The target is diadenosine hexaphosphate hydrolase.

Target sequence: MNDFVVRAYGILINHKNEVLLSHEKEFGMEFTKFPGGGLEYGEGLRECLAREFLEETGQHVKVLEHFYTTDFFVESAFHEKRQLISVYFYVDAIGFEKPADTELQNFLWKPINMLSEEDVTFPVDKYVVSLLKKQMDN

Starting minibinder sequence: QSYYNSPFGIQLRKNMKLAQRLIRMLEAGEEVDPADVDSILGPQDLTPAEALAKLKAQVARVQDKMMR

Predicted structure:
Amino acid sequence: MNDFVVRAYGILINHKNEVLLSHEKEFGMEFTKFPGGGLEYGEGLRECLAREFLEETGQHVKVLEHFYTTDFFVESAFHEKRQLISVYFYVDAIGFEKPADTELQNFLWKPINMLSEEDVTFPVDKYVVSLLKKQMDN
Amino acid sequence: QSYYNSPFGIQLRKNMKLAQRLIRMLEAGEEVDPADVDSILGPQDLTPAEALAKLKAQVARVQDKMMR
């Protein structure tokens, strides 16, 4: 079976120029990524991202402008022959507070001037970090 | 680029097979190696019933991510 998975991710930057990352411990593995998740049938990408943020952080966000969409082939980690399309948007939230740590998920604020590709696990996120740093260093 | 054939993807599938085997063993009342349980759930001092419940929850969560 050859299908596509679309995932939406949010770049939330606070007033101190720190970006929100999600450190997750799942199924005997650890990884760090931008918050977000998979598109469900019947919703748009912006609705998906708002839903994922509400589910993961308990807080409403406003989905802002598009930042990046993958334009090269990426195969999903979960299923062979399933192609991944990842879409990144800026997000904003008035009065956002980092959620409390849990056994499975710890959010963290990472200063963009200290952010590197090693702070995230997956290759597409590493590329997004590089784009974000170039934009912010200007 | 293939996350499926990455070290992460390979480990994910290994852990799924192990977790499903552990669930079957625990449901049958069989003893399981605590190290195998720890490799999925992290080091914890769990009763068999607690381990089963947590393993089922994690398998369901990972399978849900596979659908999205």

All structures and binding outcomes described here were predicted by computation, and none was measured.

The first step was Q11E, in the binder's first helix, where Q11 lay against the target's M29. The variant ranked about level with the starting design, which remained the reference, the best design so far. E11 kept the M29 contact, probably because glutamate and glutamine offer the same short hydrocarbon stem.

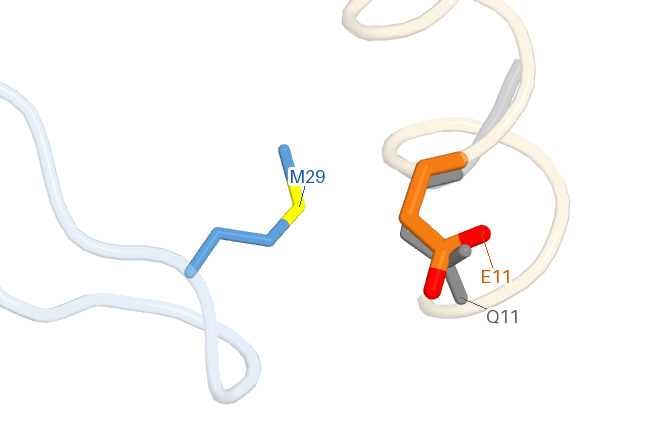
Q11E beside the target's M29, with the old side chain in gray, the new one in orange and target residues in blue, as in all close-ups. These views use one predicted model apiece and draw its polar contacts as dashes; a bond that most other predictions lack is treated as absent in the text.

Next came Y4R/V59Y. Y4, in the binder's N-terminal loop, rested on the target's E75, F78, H79 and E80 and shared a backbone hydrogen bond with S76; V59, in the third helix, touched target F27. Predicted binding hardly changed, and neither substitution was kept. R4 gave up F78, H79 and the backbone bond but formed a salt bridge with E80, perhaps an even trade. Y59 only grazed F27.

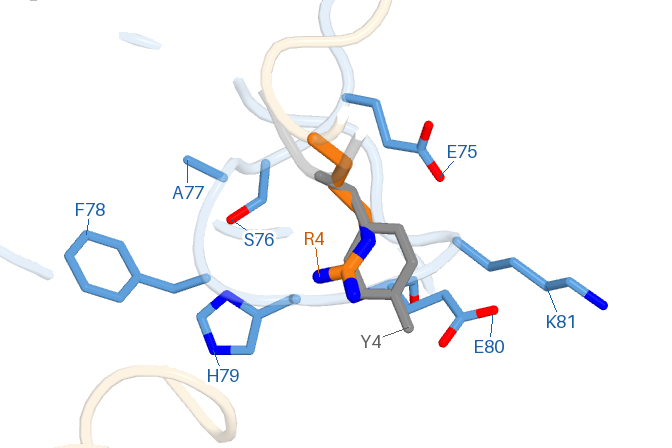
Y4R with target residues E75 to K81.

Y3F removed a hydroxyl from a ring that sat among the target's V74, A77, L84, F122 and P123. Y3 also hydrogen-bonded to the backbones of E75 and V124. The ranking held steady, so the reference stayed. F3 lost the V124 bond but retained the packing, suggesting that the hydroxyl added little in this nonpolar patch.

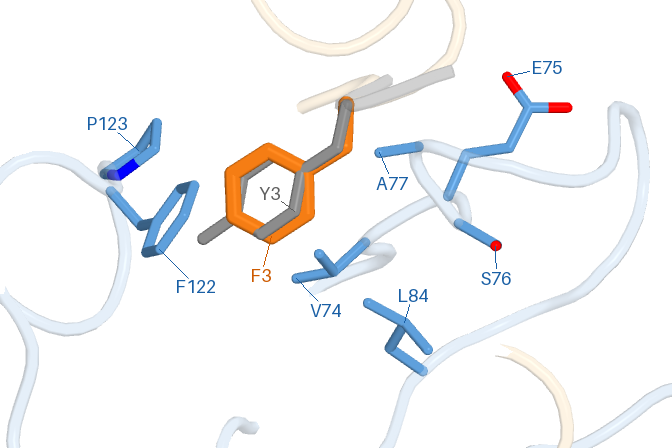
Y3F among the target's V74, A77, L84, F122 and P123.

Y3F/Y4F/E31T took the hydroxyl from both of those tyrosines and changed a binder loop residue that had no lasting contact with the target. Again the modelled interface was comparable, and the variant was set aside. F4 reproduced the contacts of Y4, F3 kept most of its neighbours, and T31 remained uninvolved.

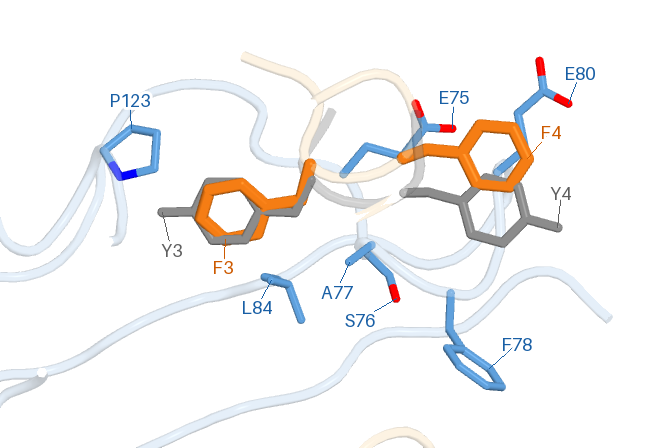
Y3F/Y4F near the target's E75, A77, F78, E80 and P123.

In the second helix, S39L replaced a serine that just brushed the target's G28. It ranked much as the reference did and was not retained. Leucine reached G28 no better, so its extra nonpolar surface apparently found little to cover.

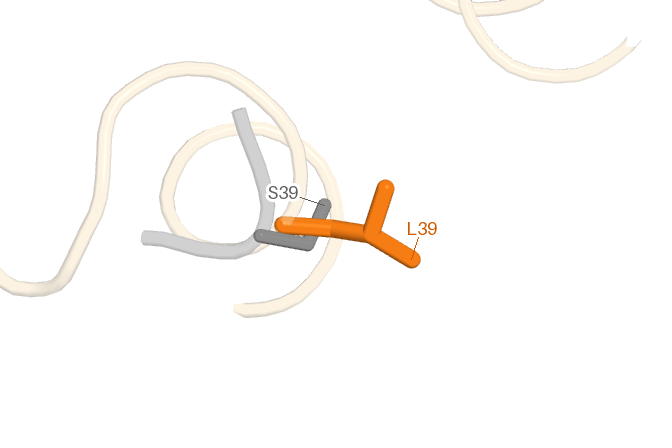
S39L, with no target residue near enough to be drawn.

The following step combined Y3I/G9Q/V62Y. Y3 occupied its nonpolar patch, G9 in the first helix skimmed target A77, and V62 in the third leaned on F27. The design ranked neither better nor worse, leaving the reference in place. The binder shifted, however: I3 moved to target F73, and the first two residues lost their hydrogen bonds to F73 and E75. Meanwhile Q9 met A77, and Y62 added packing and a backbone-directed hydrogen bond at F78. Gains and losses may have cancelled.

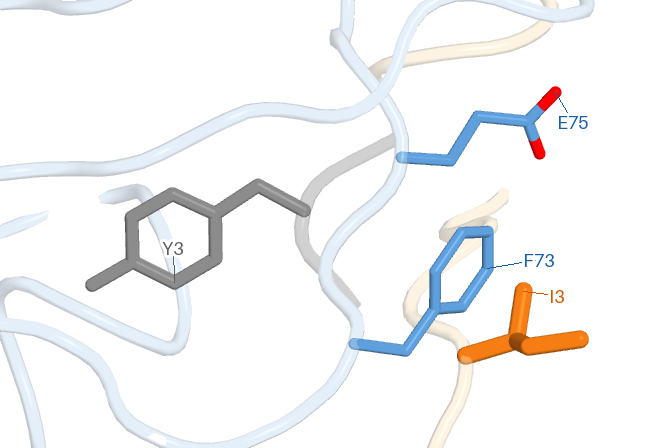
Y3I near the target's F73 and E75, with the old binder overlaid on the new pose.

Y3F/Q11E/Q58A joined two earlier substitutions to a change in the third helix, where Q58 touched target F27 and hydrogen-bonded to its backbone. The modelled interface improved, and this became the reference. A58 still touched F27 without the bond, E11 stayed on M29, and F3 lay against A77, F122 and P123. The binder's R13 bonded to the backbone of A77 and its R61 reached L104, while the N-terminal loop lost backbone bonds. Y3F and Q11E had each been neutral alone, which points to Q58A or to the combination, but Q58A was never tested separately.

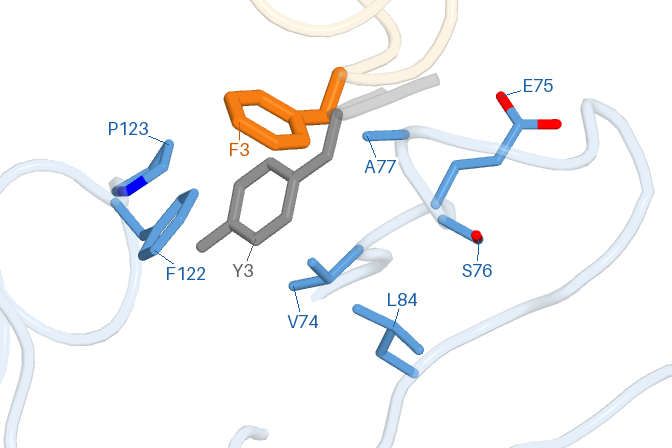
Y3F beside the target's V74 to A77, L84, F122 and P123.

S2I/E11R altered a serine hydrogen-bonded to target E75 and reversed the charge next to M29. This pair ranked far worse and was discarded. The binder could no longer be placed reliably on the target, so no new contacts could be read. Isoleucine cannot make the serine's side-chain bond, but either substitution could have been responsible.

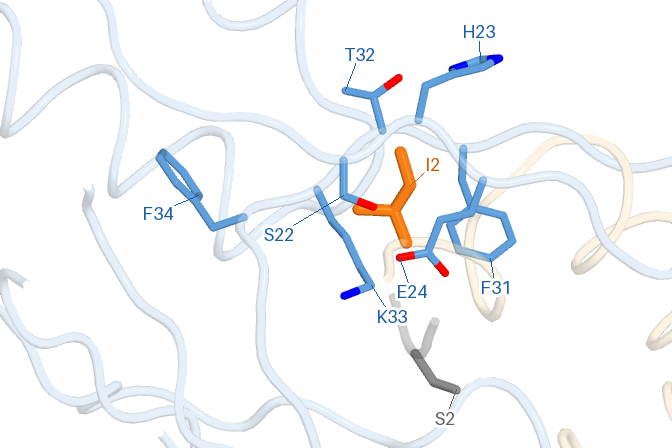
S2I with the variant overlaid on the reference pose, showing target residues S22 to E24 and F31 to F34.

Then came N15K/M66F. N15, in the first helix, contacted target F27 and bonded to its backbone. M66, near the end of the third helix, lay on F78, with a backbone hydrogen bond to R82. The pair was predicted to improve binding greatly and was carried forward as the reference. K15 preserved the contacts of N15, while F66 settled against F31, F78 and F122. A ring among these aromatic side chains is a plausible source of the gain, although this step could not separate the substitutions.

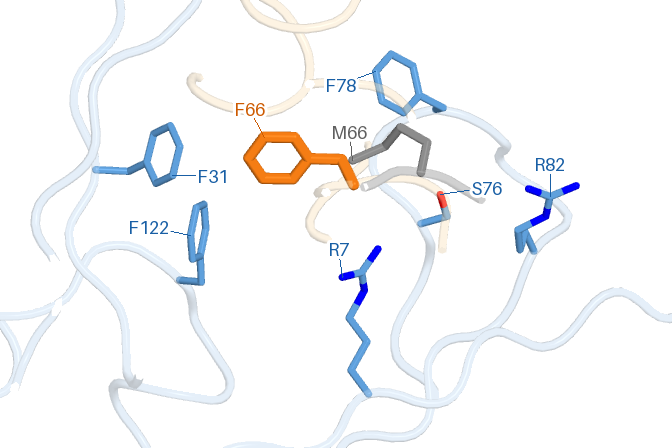
M66F with the target's F31, F78 and F122, and nearby R7, S76 and R82.

Q1K/V59L changed the binder's first residue, by now without a steady partner, and a valine that only grazed target F27. The modelled interface deteriorated sharply, and both were dropped. K1 brushed F73 and L59 made firmer contact with F27, so the contacts did not explain the loss.

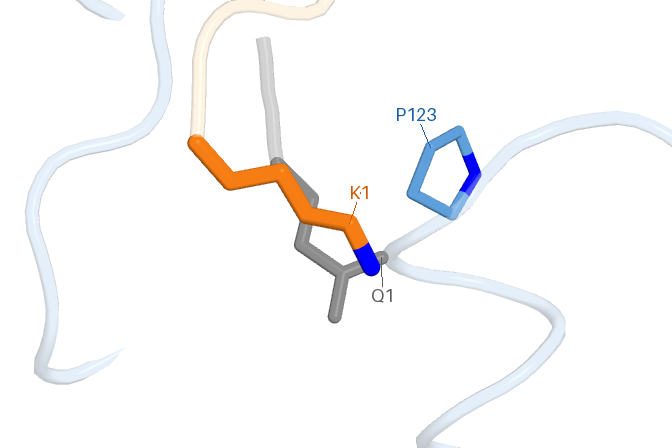
Q1K near the target's P123.

In F3L/K65L, the original F3 rested on target A77 and F122. K65, in the third helix, touched F31, formed a salt bridge with E24 and lay close to the like-charged K33. The ranking barely moved, and the reference stood. L3 kept the same partners, while L65 retained F31 and the backbone bond from this position to R7. Losing an attraction together with a repulsion may have cost little overall.

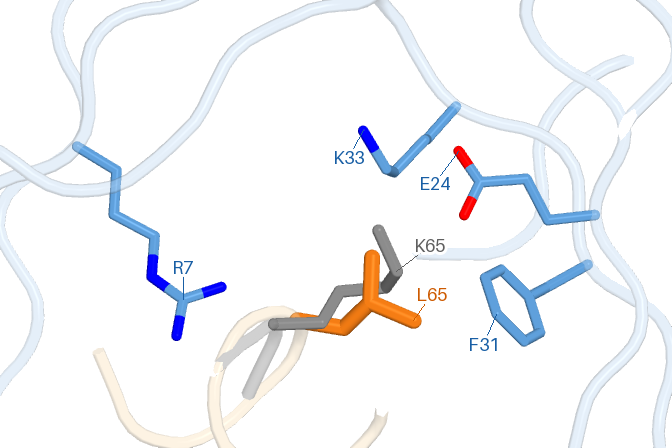
K65L among the target's R7, E24, F31 and K33.

Y4F/M16K/R68K involved the tyrosine on the target's E75 to E80 loop, a first-helix methionine touching F27 and F78, and the terminal arginine, whose backbone bonded to R7. The variant ranked worse and was not kept. F4 stayed on the loop, though off F78, and K68 gained a salt bridge with E40, but K16 lost F27. Placing a charge beside two aromatic rings may have been the cost, though it was not isolated.

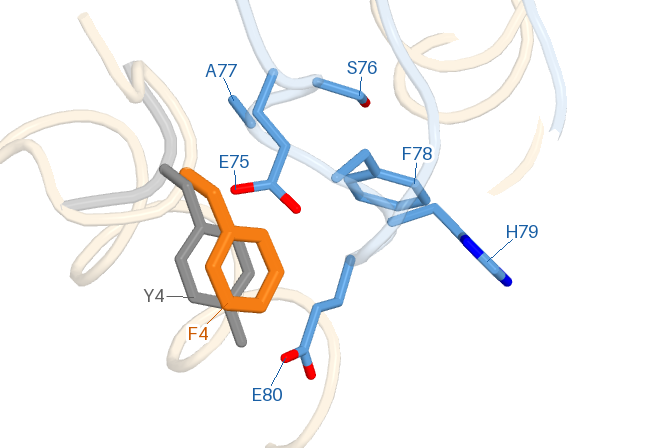
Y4F against target residues E75 to E80.

D64K reversed the charge of a third-helix residue that had only slight contact with target R7. It ranked better and became the reference. K64 formed a salt bridge with E55, despite the nearby positive R51, and the backbone of binder F66 gained a bond to R7. The gain belonged to this substitution, most likely because lysine complements the target's acidic E52 and E55 better than aspartate does.

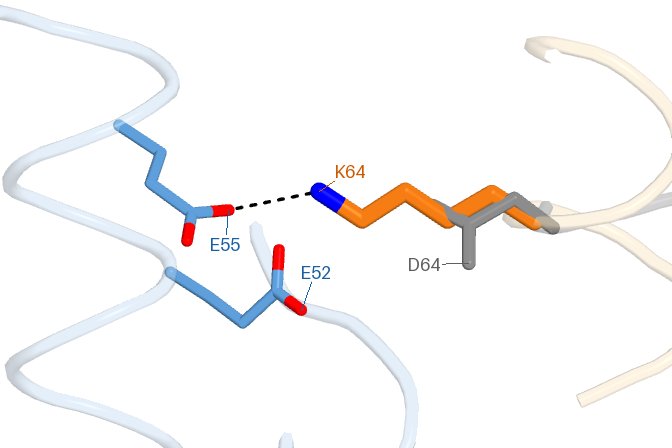
D64K near the target's E52 and E55.

F8I/F66Y/R68K came next. F8, in the first helix, lay on target M29, F31 and F122; F66 also touched F31 and F122, and its backbone, like that of R68, bonded to R7. The set was predicted to impair binding and was dropped. I8 exchanged F122 for T121, Y66 kept its packing and added F78 and a hydrogen bond to E24, and K68 paired with E40. Losing the ring at position 8 or burying a hydroxyl at 66 may have outweighed the new polar contacts.

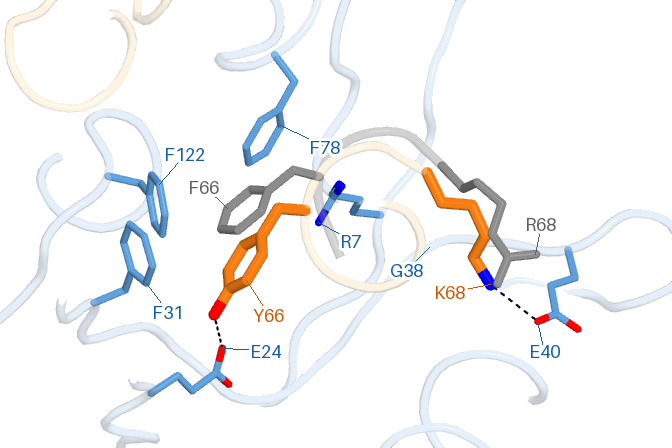
F66Y/R68K with the target's R7, E24, F31, E40, F78 and F122.

F66R changed only the ring lying on target F31 and F122. The design ranked far worse, so F66 stayed. R66 merely skimmed V5 and F78, the backbone bond to R7 disappeared, and binder K64 lost its bridge to E55. A charged side chain seemed poorly suited to this aromatic cluster, consistent with F66 having contributed to the earlier gain.

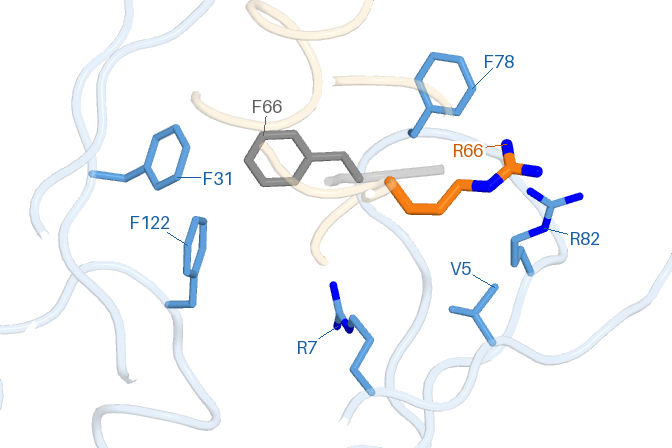
F66R near the target's V5, R7, F31, F78, R82 and F122.

Q1I replaced a glutamine in loose contact with target F73, V74, E75 and P123. Predicted binding was essentially unchanged, and the reference was retained. I1 nestled against F72 and P123, and the N-terminal loop regained backbone bonds to F73 and E75. As in earlier steps, those bonds did not track the ranking.

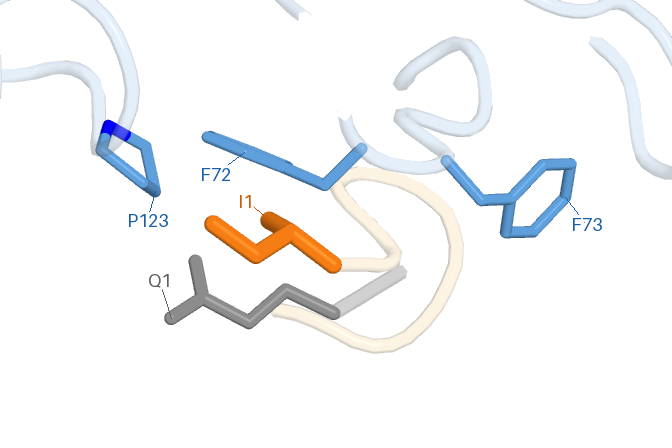
Q1I beside the target's F72, F73 and P123.

S2R/K15I changed two hydrogen-bonding residues: S2, bonded to target E75, and K15, which lay on F27 and bonded to its backbone. The modelled interface deteriorated greatly, and the pair was discarded. R2 touched F73 and formed a salt bridge with E75, while I15 contacted F27 and M29 without the hydrogen bond. That bond, which both asparagine and lysine had supplied, may have mattered, but S2R could also have caused the decline.

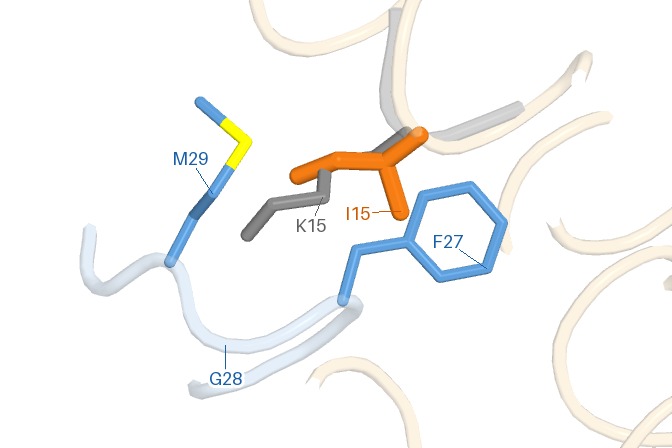
K15I beside the target's F27, G28 and M29.

The best design overall was the reference established by D64K, carrying Y3F/Q11E/N15K/Q58A/D64K/M66F. It ranked far better than the start, and its interface was predicted with confidence.

Final sequence: QSFYNSPFGIELRKKMKLAQRLIRMLEAGEEVDPADVDSILGPQDLTPAEALAKLKAAVARVQKKFMR

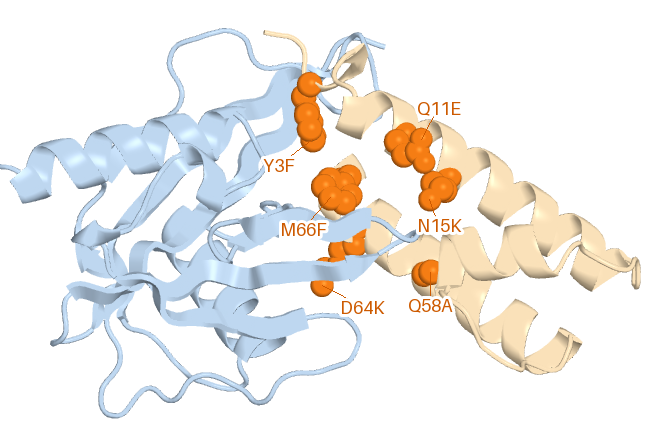
The final complex, with the target in pale blue, the binder in pale orange and the side chains that differ from the start as orange spheres.

Taken together, the predictions favored covering the target's aromatic residues. Phenylalanines at binder positions 8 and 66 met F31 and F122, L12 and M16 lay on F78, and the largely nonpolar M16, A19, I40, A58 and V62 surrounded F27. Lysine was preferred to aspartate at 64, facing target E55. The best design also had a hydrogen-bond donor at 15 for the F27 backbone and serine at 2 for E75, though neither was tested alone. Positions 3, 4 and 39 were more permissive.

The clearest thing to avoid was arginine at 66. Variants that replaced S2, F8 or M16, or that carried Q1K/V59L, also ranked worse, always with more than one substitution involved. Added salt bridges or extra packing did not by themselves ensure better predicted binding.